Designing a minibinder for a Uma2 family endonuclease

The surface that the binder covers on this Uma2 family endonuclease, from Cytophagales, combines one face of a helix with neighbouring strands and loops. Every structure and outcome described here is a computed prediction, and none comes from an experiment.

Target sequence: MGSSSLRAIIVYYLTGFISRFIDEDTYNVLVNEAGLHLDHRTNLANDIAIFEQTVLPGNRISKKYADVPPKIAIEVDIEADVAEMTETGYIYKKTRKLFDFGVQKIIWVLTDAQVVMIATPERIETVNWDKDVEIMDGNAFNIGAYLTKKGISIP

Starting binder sequence: SLKEVKDLSWLVQFYIAMLFALFSKLSRGKEVFKTIDDIIETSDNLKDAIKRFKKAIKEYIKENG

Computed backbone of the complex, before any changes:
Amino acid sequence: MGSSSLRAIIVYYLTGFISRFIDEDTYNVLVNEAGLHLDHRTNLANDIAIFEQTVLPGNRISKKYADVPPKIAIEVDIEADVAEMTETGYIYKKTRKLFDFGVQKIIWVLTDAQVVMIATPERIETVNWDKDVEIMDGNAFNIGAYLTKKGISIP
Amino acid sequence: SLKEVKDLSWLVQFYIAMLFALFSKLSRGKEVFKTIDDIIETSDNLKDAIKRFKKAIKEYIKENG
């Protein structure tokens, strides 16, 4: 099944942005529905997952899902209507499972509301997507600016 | 600033984040985002911020609903 063009172009932008600053000796960046094996009954996937090399070294890259947590996970959601509580419940559950697994930071791009939710186990911050949002080490992306530059208008 | 969120459960923080998102959706515009930013920056705690968000949403719906 293919991804929507909106989800796909945002994931492309973020992947390209990360690739230009990331230290490849320190991190492994997995994309394209990076699979996580949380336990024998639970698998999840992220649009983008950033791992420390010390946690997921090259010799652990294989045909299996990663069974260690990424440091940072990024999710681009095009389906959840923020006015529908059952749809926001999915975001809550996935976020808590990822934190229980050991993820340190989760960035949700919520396209319905045009906001970015930045979550850690301790706190949540939400901003409009026309703001700079830091991934790590002072490197900040801006979804709204990118979409505007590309002539993409989302009503 | 809304700095003492550790006193509230993560579930409550998530609920407030979703209310923020809903308000942003309903009222798209920099003026509304400036109001949301002001609430976050000037609220003493999350309970106060919730009260102010609810008030702002009710007023917006009344004027534009």
């Amino acid at each position: 099944m293919g991804s929507s063009s909106l989800r796909a172009i945002i994931v492309y932008y973020l992947t390209g942005f990360i690739s230009r600053f990331i230290d490849e000796d320190t991190y492994n960046v997995l994309v394209n529905e990076a699979g996580l094996h949380l336990d024998h009954r639970t698998n999840l996937a992220n649009d983008i997952a950033i791992f420390e090399q010390t946690v997921l070294p090259g010799n652990r890259i294989s045909k299996k899902y990663a069974d260690v947590p990424p440091k940072i996970a990024i999710e681009v959601d095009i389906e959840a209507d923020v006015a529908e509580m059952t749809e926001t419940g999915y975001i809550y559950k996935k976020t808590r499972k990822l934190f229980d697994f050991g993820v340190q930071k989760i960035i949700w791009v919520l396209t319905d509301a045009q906001v970015v939710m930045i979550a850690t186990p301790e706190r949540i911050e939400t901003v409009n997507w026309d703001k700079d949002v830091e991934i790590m080490d002072g490197n900040a992306f801006n979804i709204g600016a990118y979409l505007t530059k590309k002539g993409i208008s989302i009503p | 600033s809304l700095k003492e969120v550790k006193d509230l459960s993560w579930l409550v923080q998530f609920y407030i984040a979703m209310l923020f998102a809903l308000f942003s959706k309903l009222s798209r515009g920099k003026e509304v985002f400036k109001t949301i930013d002001d609430i976050i920056e000037t609220s003493d705690n999350l309970k106060d911020a919730i009260k102010r968000f609810k008030k702002a949403i009710k007023e917006y719906i009344k004027e534009n609903g």

The binder has 65 residues and meets the target mainly through its first helix. All mutations are in the binder, and every residue numbered 80 or above belongs to the target. Each mutant is made from, and compared with, the working design, meaning the best one so far.

What happens with glycine in place of Ser1 and leucine in place of Phe33, two residues with no lasting hold on the target?

Prediction: The pair is predicted to be harmless, with no real gain, and is not kept. Neither new residue engages the target, which probably explains the indifference.

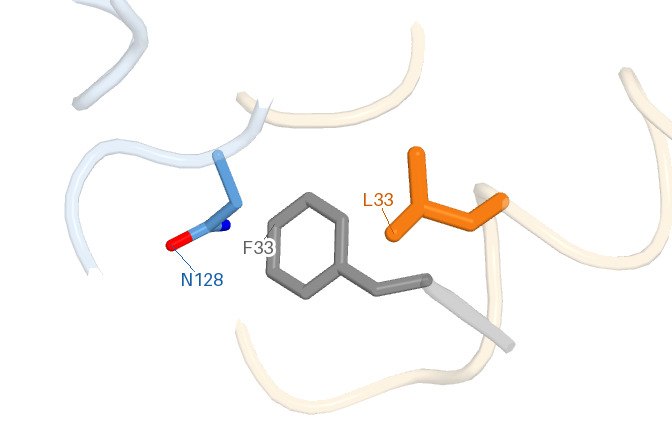
Leucine in place of Phe33, with the old side chain in gray, the new one in orange and target Asn128 in blue. Here and below, any dashes link polar atoms that lie close in one sampled model; only those that persist from model to model count as bonds in the text.

What about glutamate in place of Gln13 and leucine in place of Phe14? Gln13 hydrogen-bonds to the target backbone at Glu122 and Ile124, while Phe14 nestles among Thr88, Ile91, Tyr92, Met117 and Ile124.

Prediction: Binding is predicted to diminish, and the mutant cannot be placed reliably. Glutamate lacks the amide that donates hydrogen bonds, and leucine fills less space, so either could be responsible.

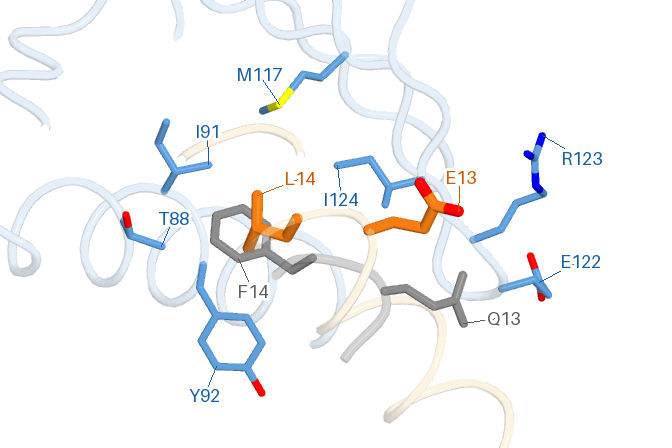
Glutamate at 13 and leucine at 14, with target Tyr92, Met117, Glu122 and Ile124.

Suppose methionine goes in place of Phe14, in that same hydrophobic patch, and arginine in place of Ala17, which only grazes Met117, Ile124 and Thr126?

Prediction: This is predicted to be harmful, leaving the binding mode uncertain. Flexible methionine may replace a flat ring poorly, or long arginine may crowd the target's strands.

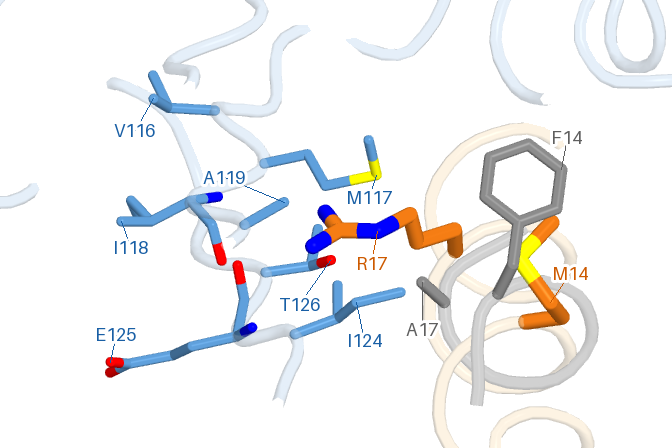
Methionine at 14 and arginine at 17, overlaid on the earlier pose beside target Met117, Ile124 and Thr126.

How does the binder fare with isoleucine in place of Phe14, the ring against Ile91 and Tyr92, and leucine in place of Arg28, which touches Gln114 and hydrogen-bonds to the backbone of Asp112?

Prediction: The mutations are predicted to diminish binding, and no dependable complex emerges. Branched isoleucine may fit the ring's space badly, and leucine cannot supply arginine's hydrogen bond.

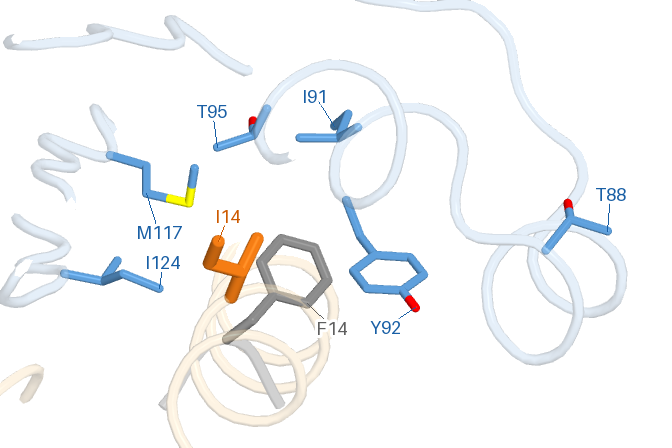
Isoleucine in place of Phe14, with target Ile91, Tyr92, Met117 and Ile124.

And lysine in place of Trp10, with tryptophan in place of its neighbour Phe14? Trp10 lies against Tyr92, Thr95, Arg96, Phe99, Pro121 and Ile124, and hydrogen-bonds to the backbone of Thr120.

Prediction: The change is predicted to be harmful, and the binder's position becomes unclear. Lysine brings charge into a largely nonpolar pocket, while tryptophan may be too bulky at 14.

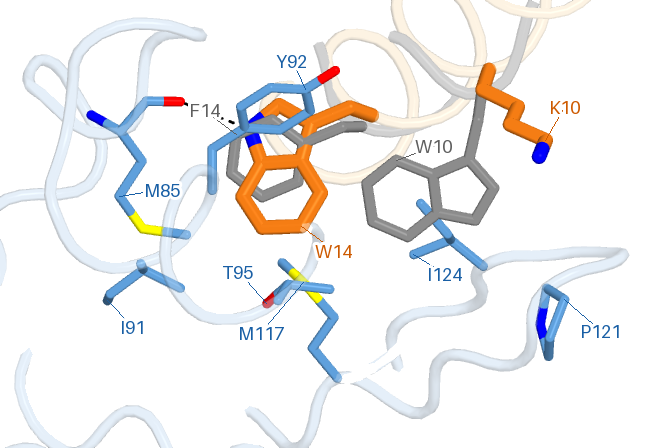
Lysine at 10 and tryptophan at 14, with target Ile91, Tyr92, Pro121 and Ile124.

What follows from aspartate in place of Ala17, which skims the strands, and methionine in place of Arg28, the partner of Asp112 and Gln114?

Prediction: Together they are predicted to be harmless but no better, so the working design stands. Asp17 rests on Ile124 and hydrogen-bonds to both the side chain and backbone of Thr126, while Met28 makes no lasting contact. Gains and losses may cancel, but Arg28 appears dispensable here.

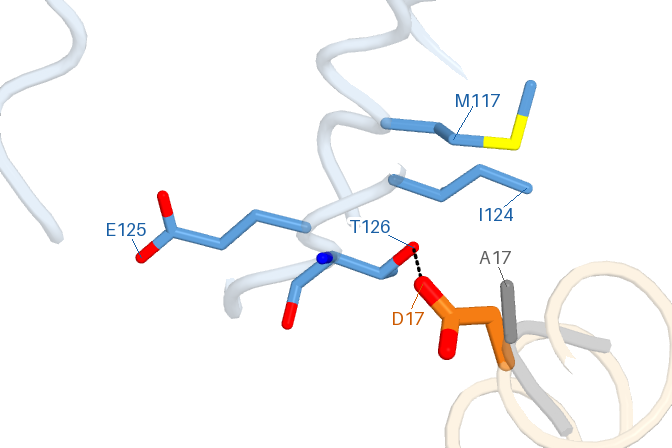
Aspartate in place of Ala17, with target Met117, Ile124 and Thr126.

What if aspartate stands in place of Trp10, the pocket residue between Tyr92 and Pro121, and leucine in place of Arg28, beside Gln114?

Prediction: Diminished binding is expected, with no trustworthy placement. Since position 28 tolerates methionine, the likelier cause is exchanging a large buried ring for a small charge.

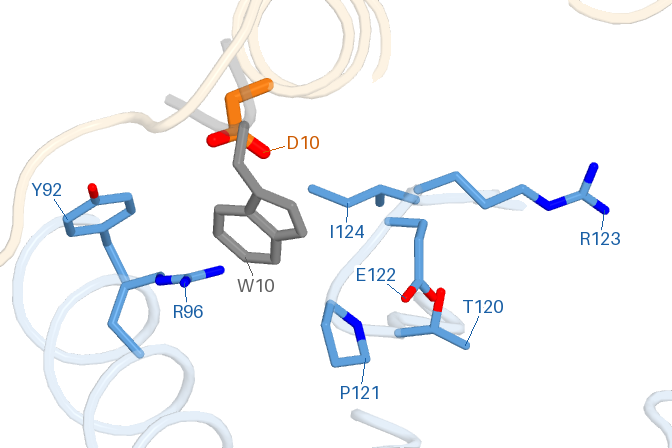
Aspartate in place of Trp10, overlaid on the earlier pose with target Tyr92, Arg96 and Pro121.

Leu11 leans on Tyr92, and Ser27 has no regular target partner. What comes of aspartate in place of Leu11 and alanine in place of Ser27?

Prediction: The pair is predicted to be helpful, and this mutant becomes the working design. Asp11 still lies against Tyr92 and adds a hydrogen bond to it, plausibly suiting the tyrosine's hydroxyl. Ala27 stays off the target but may steady the helix, so the credit cannot be divided.

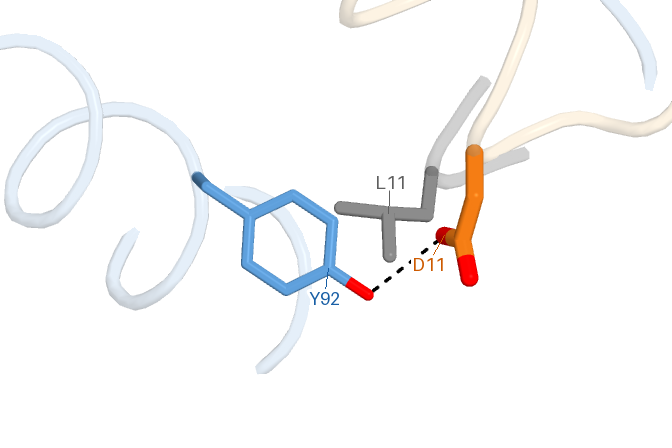
Aspartate in place of Leu11, beside target Tyr92.

How about phenylalanine in place of Met18, which touches Thr88, and asparagine in place of Arg28, now resting only on Gln114?

Prediction: Binding is predicted to stay about level, and neither mutation is retained. Phe18 reaches Ala80, Glu84, Met85 and Met117, whereas Asn28 loses touch with the target. The ring seems to find room without bringing a net benefit.

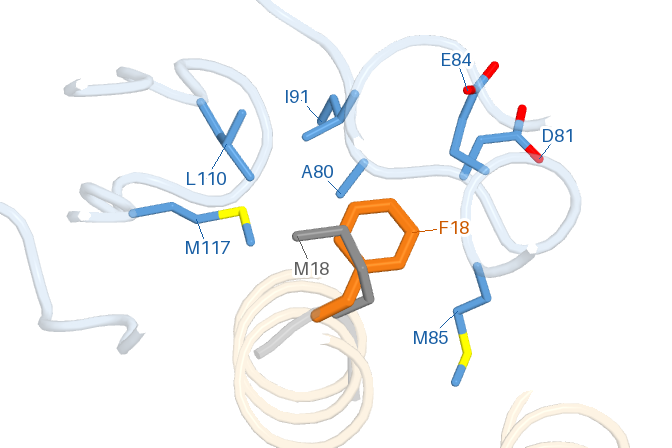
Phenylalanine in place of Met18, with target Ala80, Glu84, Met85 and Met117.

Lys25 forms salt bridges with Asp81 and Asp112. What is the effect of glutamate in place of Lys25, plus aspartate in place of Arg28, next to Gln114?

Prediction: Reversing both charges is predicted to be harmful, and the complex is poorly defined. Two acids facing the target's aspartates would probably be repelled.

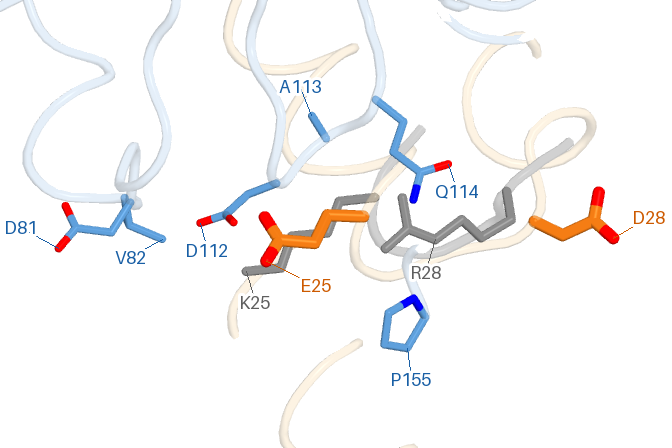
Glutamate at 25 and aspartate at 28, with target Asp81, Asp112 and Gln114.

What about phenylalanine in place of Asp11, which hydrogen-bonds to Tyr92, and tyrosine in place of Ala17, which now touches Met117?

Prediction: These rings are predicted to diminish binding, with no clear docking. Phenylalanine gives up the hydrogen bond, and tyrosine may be too large for the gap at 17.

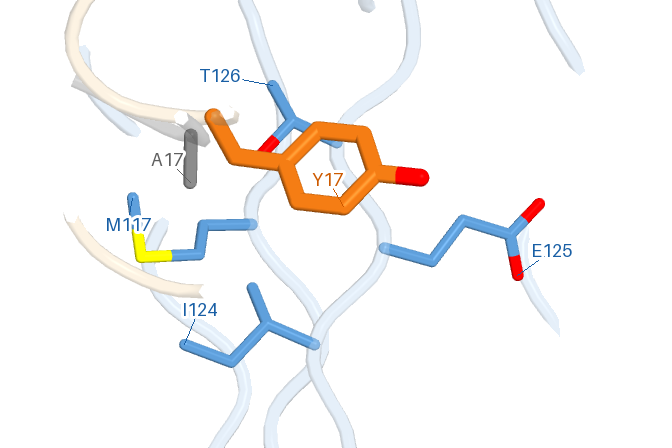
Tyrosine in place of Ala17, with target Met117, Ile124 and Thr126.

Ala21 contacts Val82, and Ser24 just brushes Ala113, Val115 and Asn128. What happens with glycine in place of Ala21 and threonine in place of Ser24?

Prediction: The result is predicted to be harmful, and the fit becomes uncertain. Such light contacts explain little, though glycine and branched threonine both tend to weaken helices.

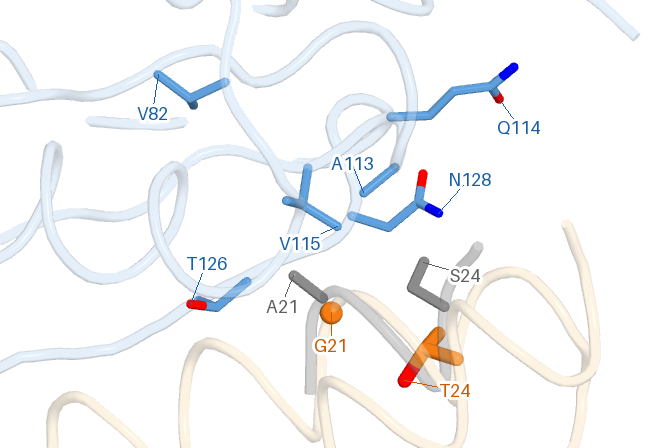
Glycine at 21 and threonine at 24, with target Val82, Ala113, Val115 and Asn128.

Now consider tyrosine in place of Gln13, which lies along Arg123 and bonds to the backbone of Ile124, and threonine in place of Ala17, against Met117. What follows?

Prediction: Binding is predicted to diminish sharply, and no credible arrangement is found. Tyrosine probably cannot reproduce the amide's bond to the strand, and threonine may strain the helix.

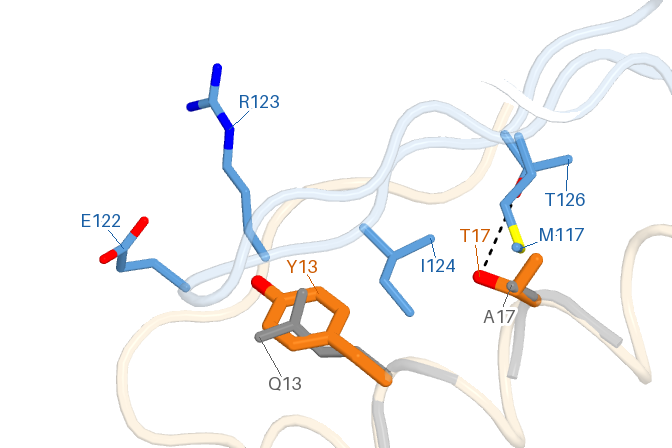
Tyrosine at 13 and threonine at 17, with target Met117, Arg123 and Ile124.

What of tyrosine in place of Trp10, which fills its pocket and bonds to Thr120, and arginine in place of Lys25, which pairs with Asp81 and Asp112?

Prediction: Although conservative, the mutations are predicted to be harmful, leaving the pose in doubt. Tyrosine lacks the indole's breadth and NH group, while arginine keeps the charge but changes its shape.

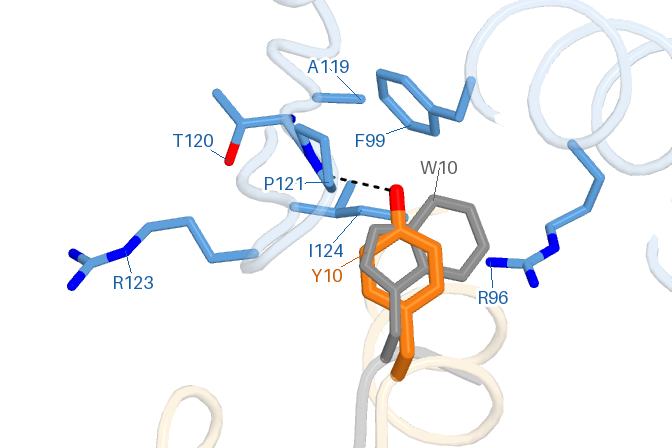
Tyrosine in place of Trp10, with target Arg96, Phe99, Thr120 and Pro121.

How does the design respond to asparagine in place of Gln13, bonded to Ile124, and methionine in place of Phe14, set against Ile91, Tyr92, Met117 and Ile124?

Prediction: The pair is expected to diminish binding, and the mutant finds no well-defined seat. Asparagine may be too short to reach the strand, and methionine again removes the ring.

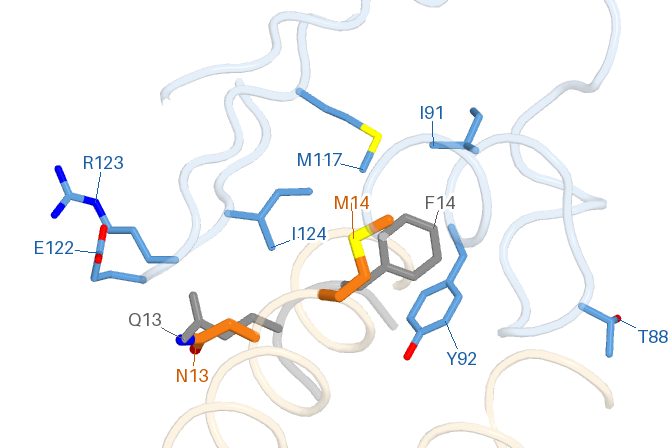
Asparagine at 13 and methionine at 14, with target Ile91, Tyr92, Arg123 and Ile124.

What about proline in place of Asp11 and phenylalanine in place of Gln13, residues that hydrogen-bond to Tyr92 and Ile124 respectively?

Prediction: This is predicted to be very harmful, with no reliable model of the complex. Neither side chain can make those bonds, and proline probably distorts the helix right beside Trp10.

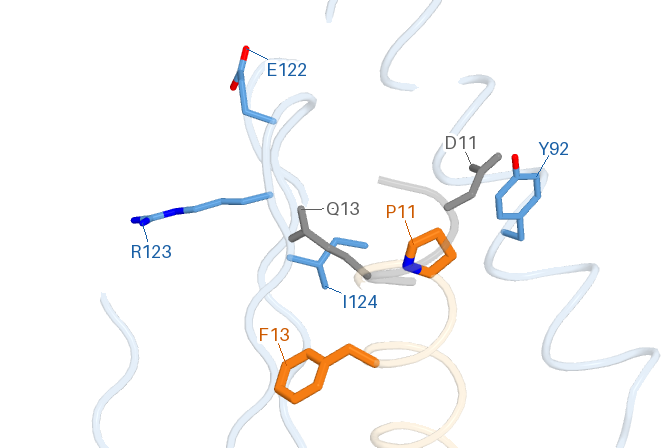
Proline at 11 and phenylalanine at 13, overlaid on the earlier pose with target Tyr92, Arg123 and Ile124.

Phe20 lies on Val115, Thr126 and Val127, while Glu31, in a loop, has no stable target contact. What comes of lysine in place of Phe20 and aspartate in place of Glu31?

Prediction: The mutations are predicted to boost binding greatly, and both enter the working design. Lys20 rests on Thr126 and hydrogen-bonds to its backbone, and Asp11 gains a salt bridge with Arg96. Asp31 sits near the like-charged Asp112, which hardly explains a gain. Lysine may suit the exposed strand better than a ring, though neither mutation is tested alone.

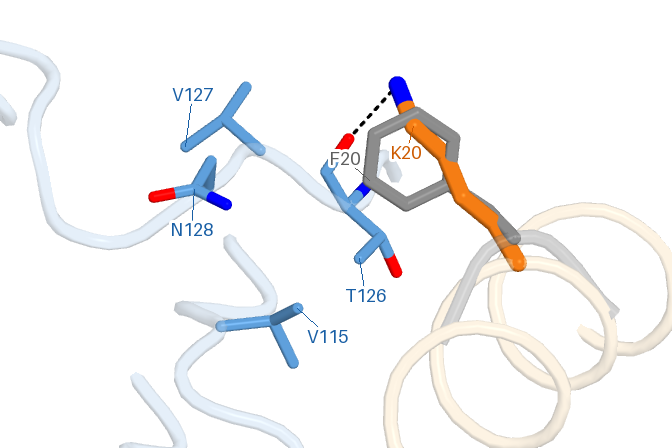
Lysine in place of Phe20, with target Val115, Thr126, Val127 and Asn128.

What happens with leucine in place of Phe14, against Thr88, Ile91, Tyr92 and Ile124, and histidine in place of Lys25, which now forms a salt bridge with Glu87?

Prediction: Binding is predicted to diminish steeply, and the binder's placement is unresolved. Leucine probably underfills the patch, and short, mostly neutral histidine is unlikely to sustain the salt bridge.

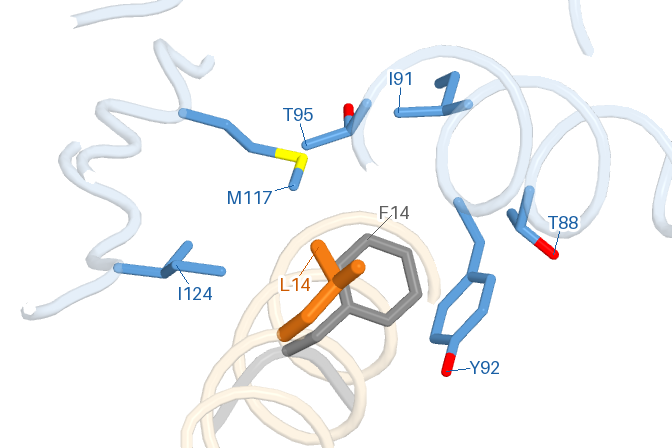
Leucine in place of Phe14, with target Thr88, Ile91, Tyr92 and Ile124.

The best design overall carries Asp11, Lys20, Ala27 and Asp31. It is predicted to bind far better than the starting binder, with a confidently modelled interface in which the second helix also hydrogen-bonds to target Thr86 and Thr88.

Final binder sequence: SLKEVKDLSWDVQFYIAMLKALFSKLARGKDVFKTIDDIIETSDNLKDAIKRFKKAIKEYIKENG

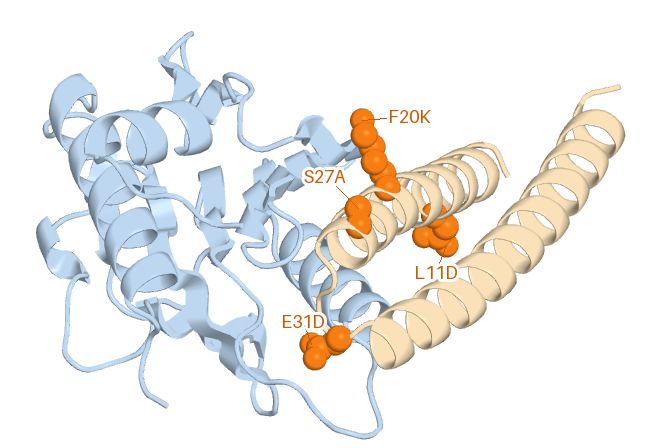
The final complex, with the target in pale blue, the binder in pale orange and the changed side chains as orange spheres.

For this target, the predictions favor a helix anchored by Trp10, in the pocket around Tyr92, Phe99 and Pro121, and Phe14, against Ile91, Tyr92 and Ile124. Around these they favor polar side chains: Asp11 toward Tyr92 and Arg96, Gln13 and Lys20 toward the strand backbone at Ile124 and Thr126, and Lys25 toward the acidic residues. Position 17 accepts alanine or aspartate, and positions 18 and 28 allow some variety.

The predictions argue against replacing either aromatic anchor or Gln13, adding bulk at 17, making both 25 and 28 acidic, or putting proline or glycine within the binding helix. Because the mutations come in pairs, each preference for a single position remains an inference.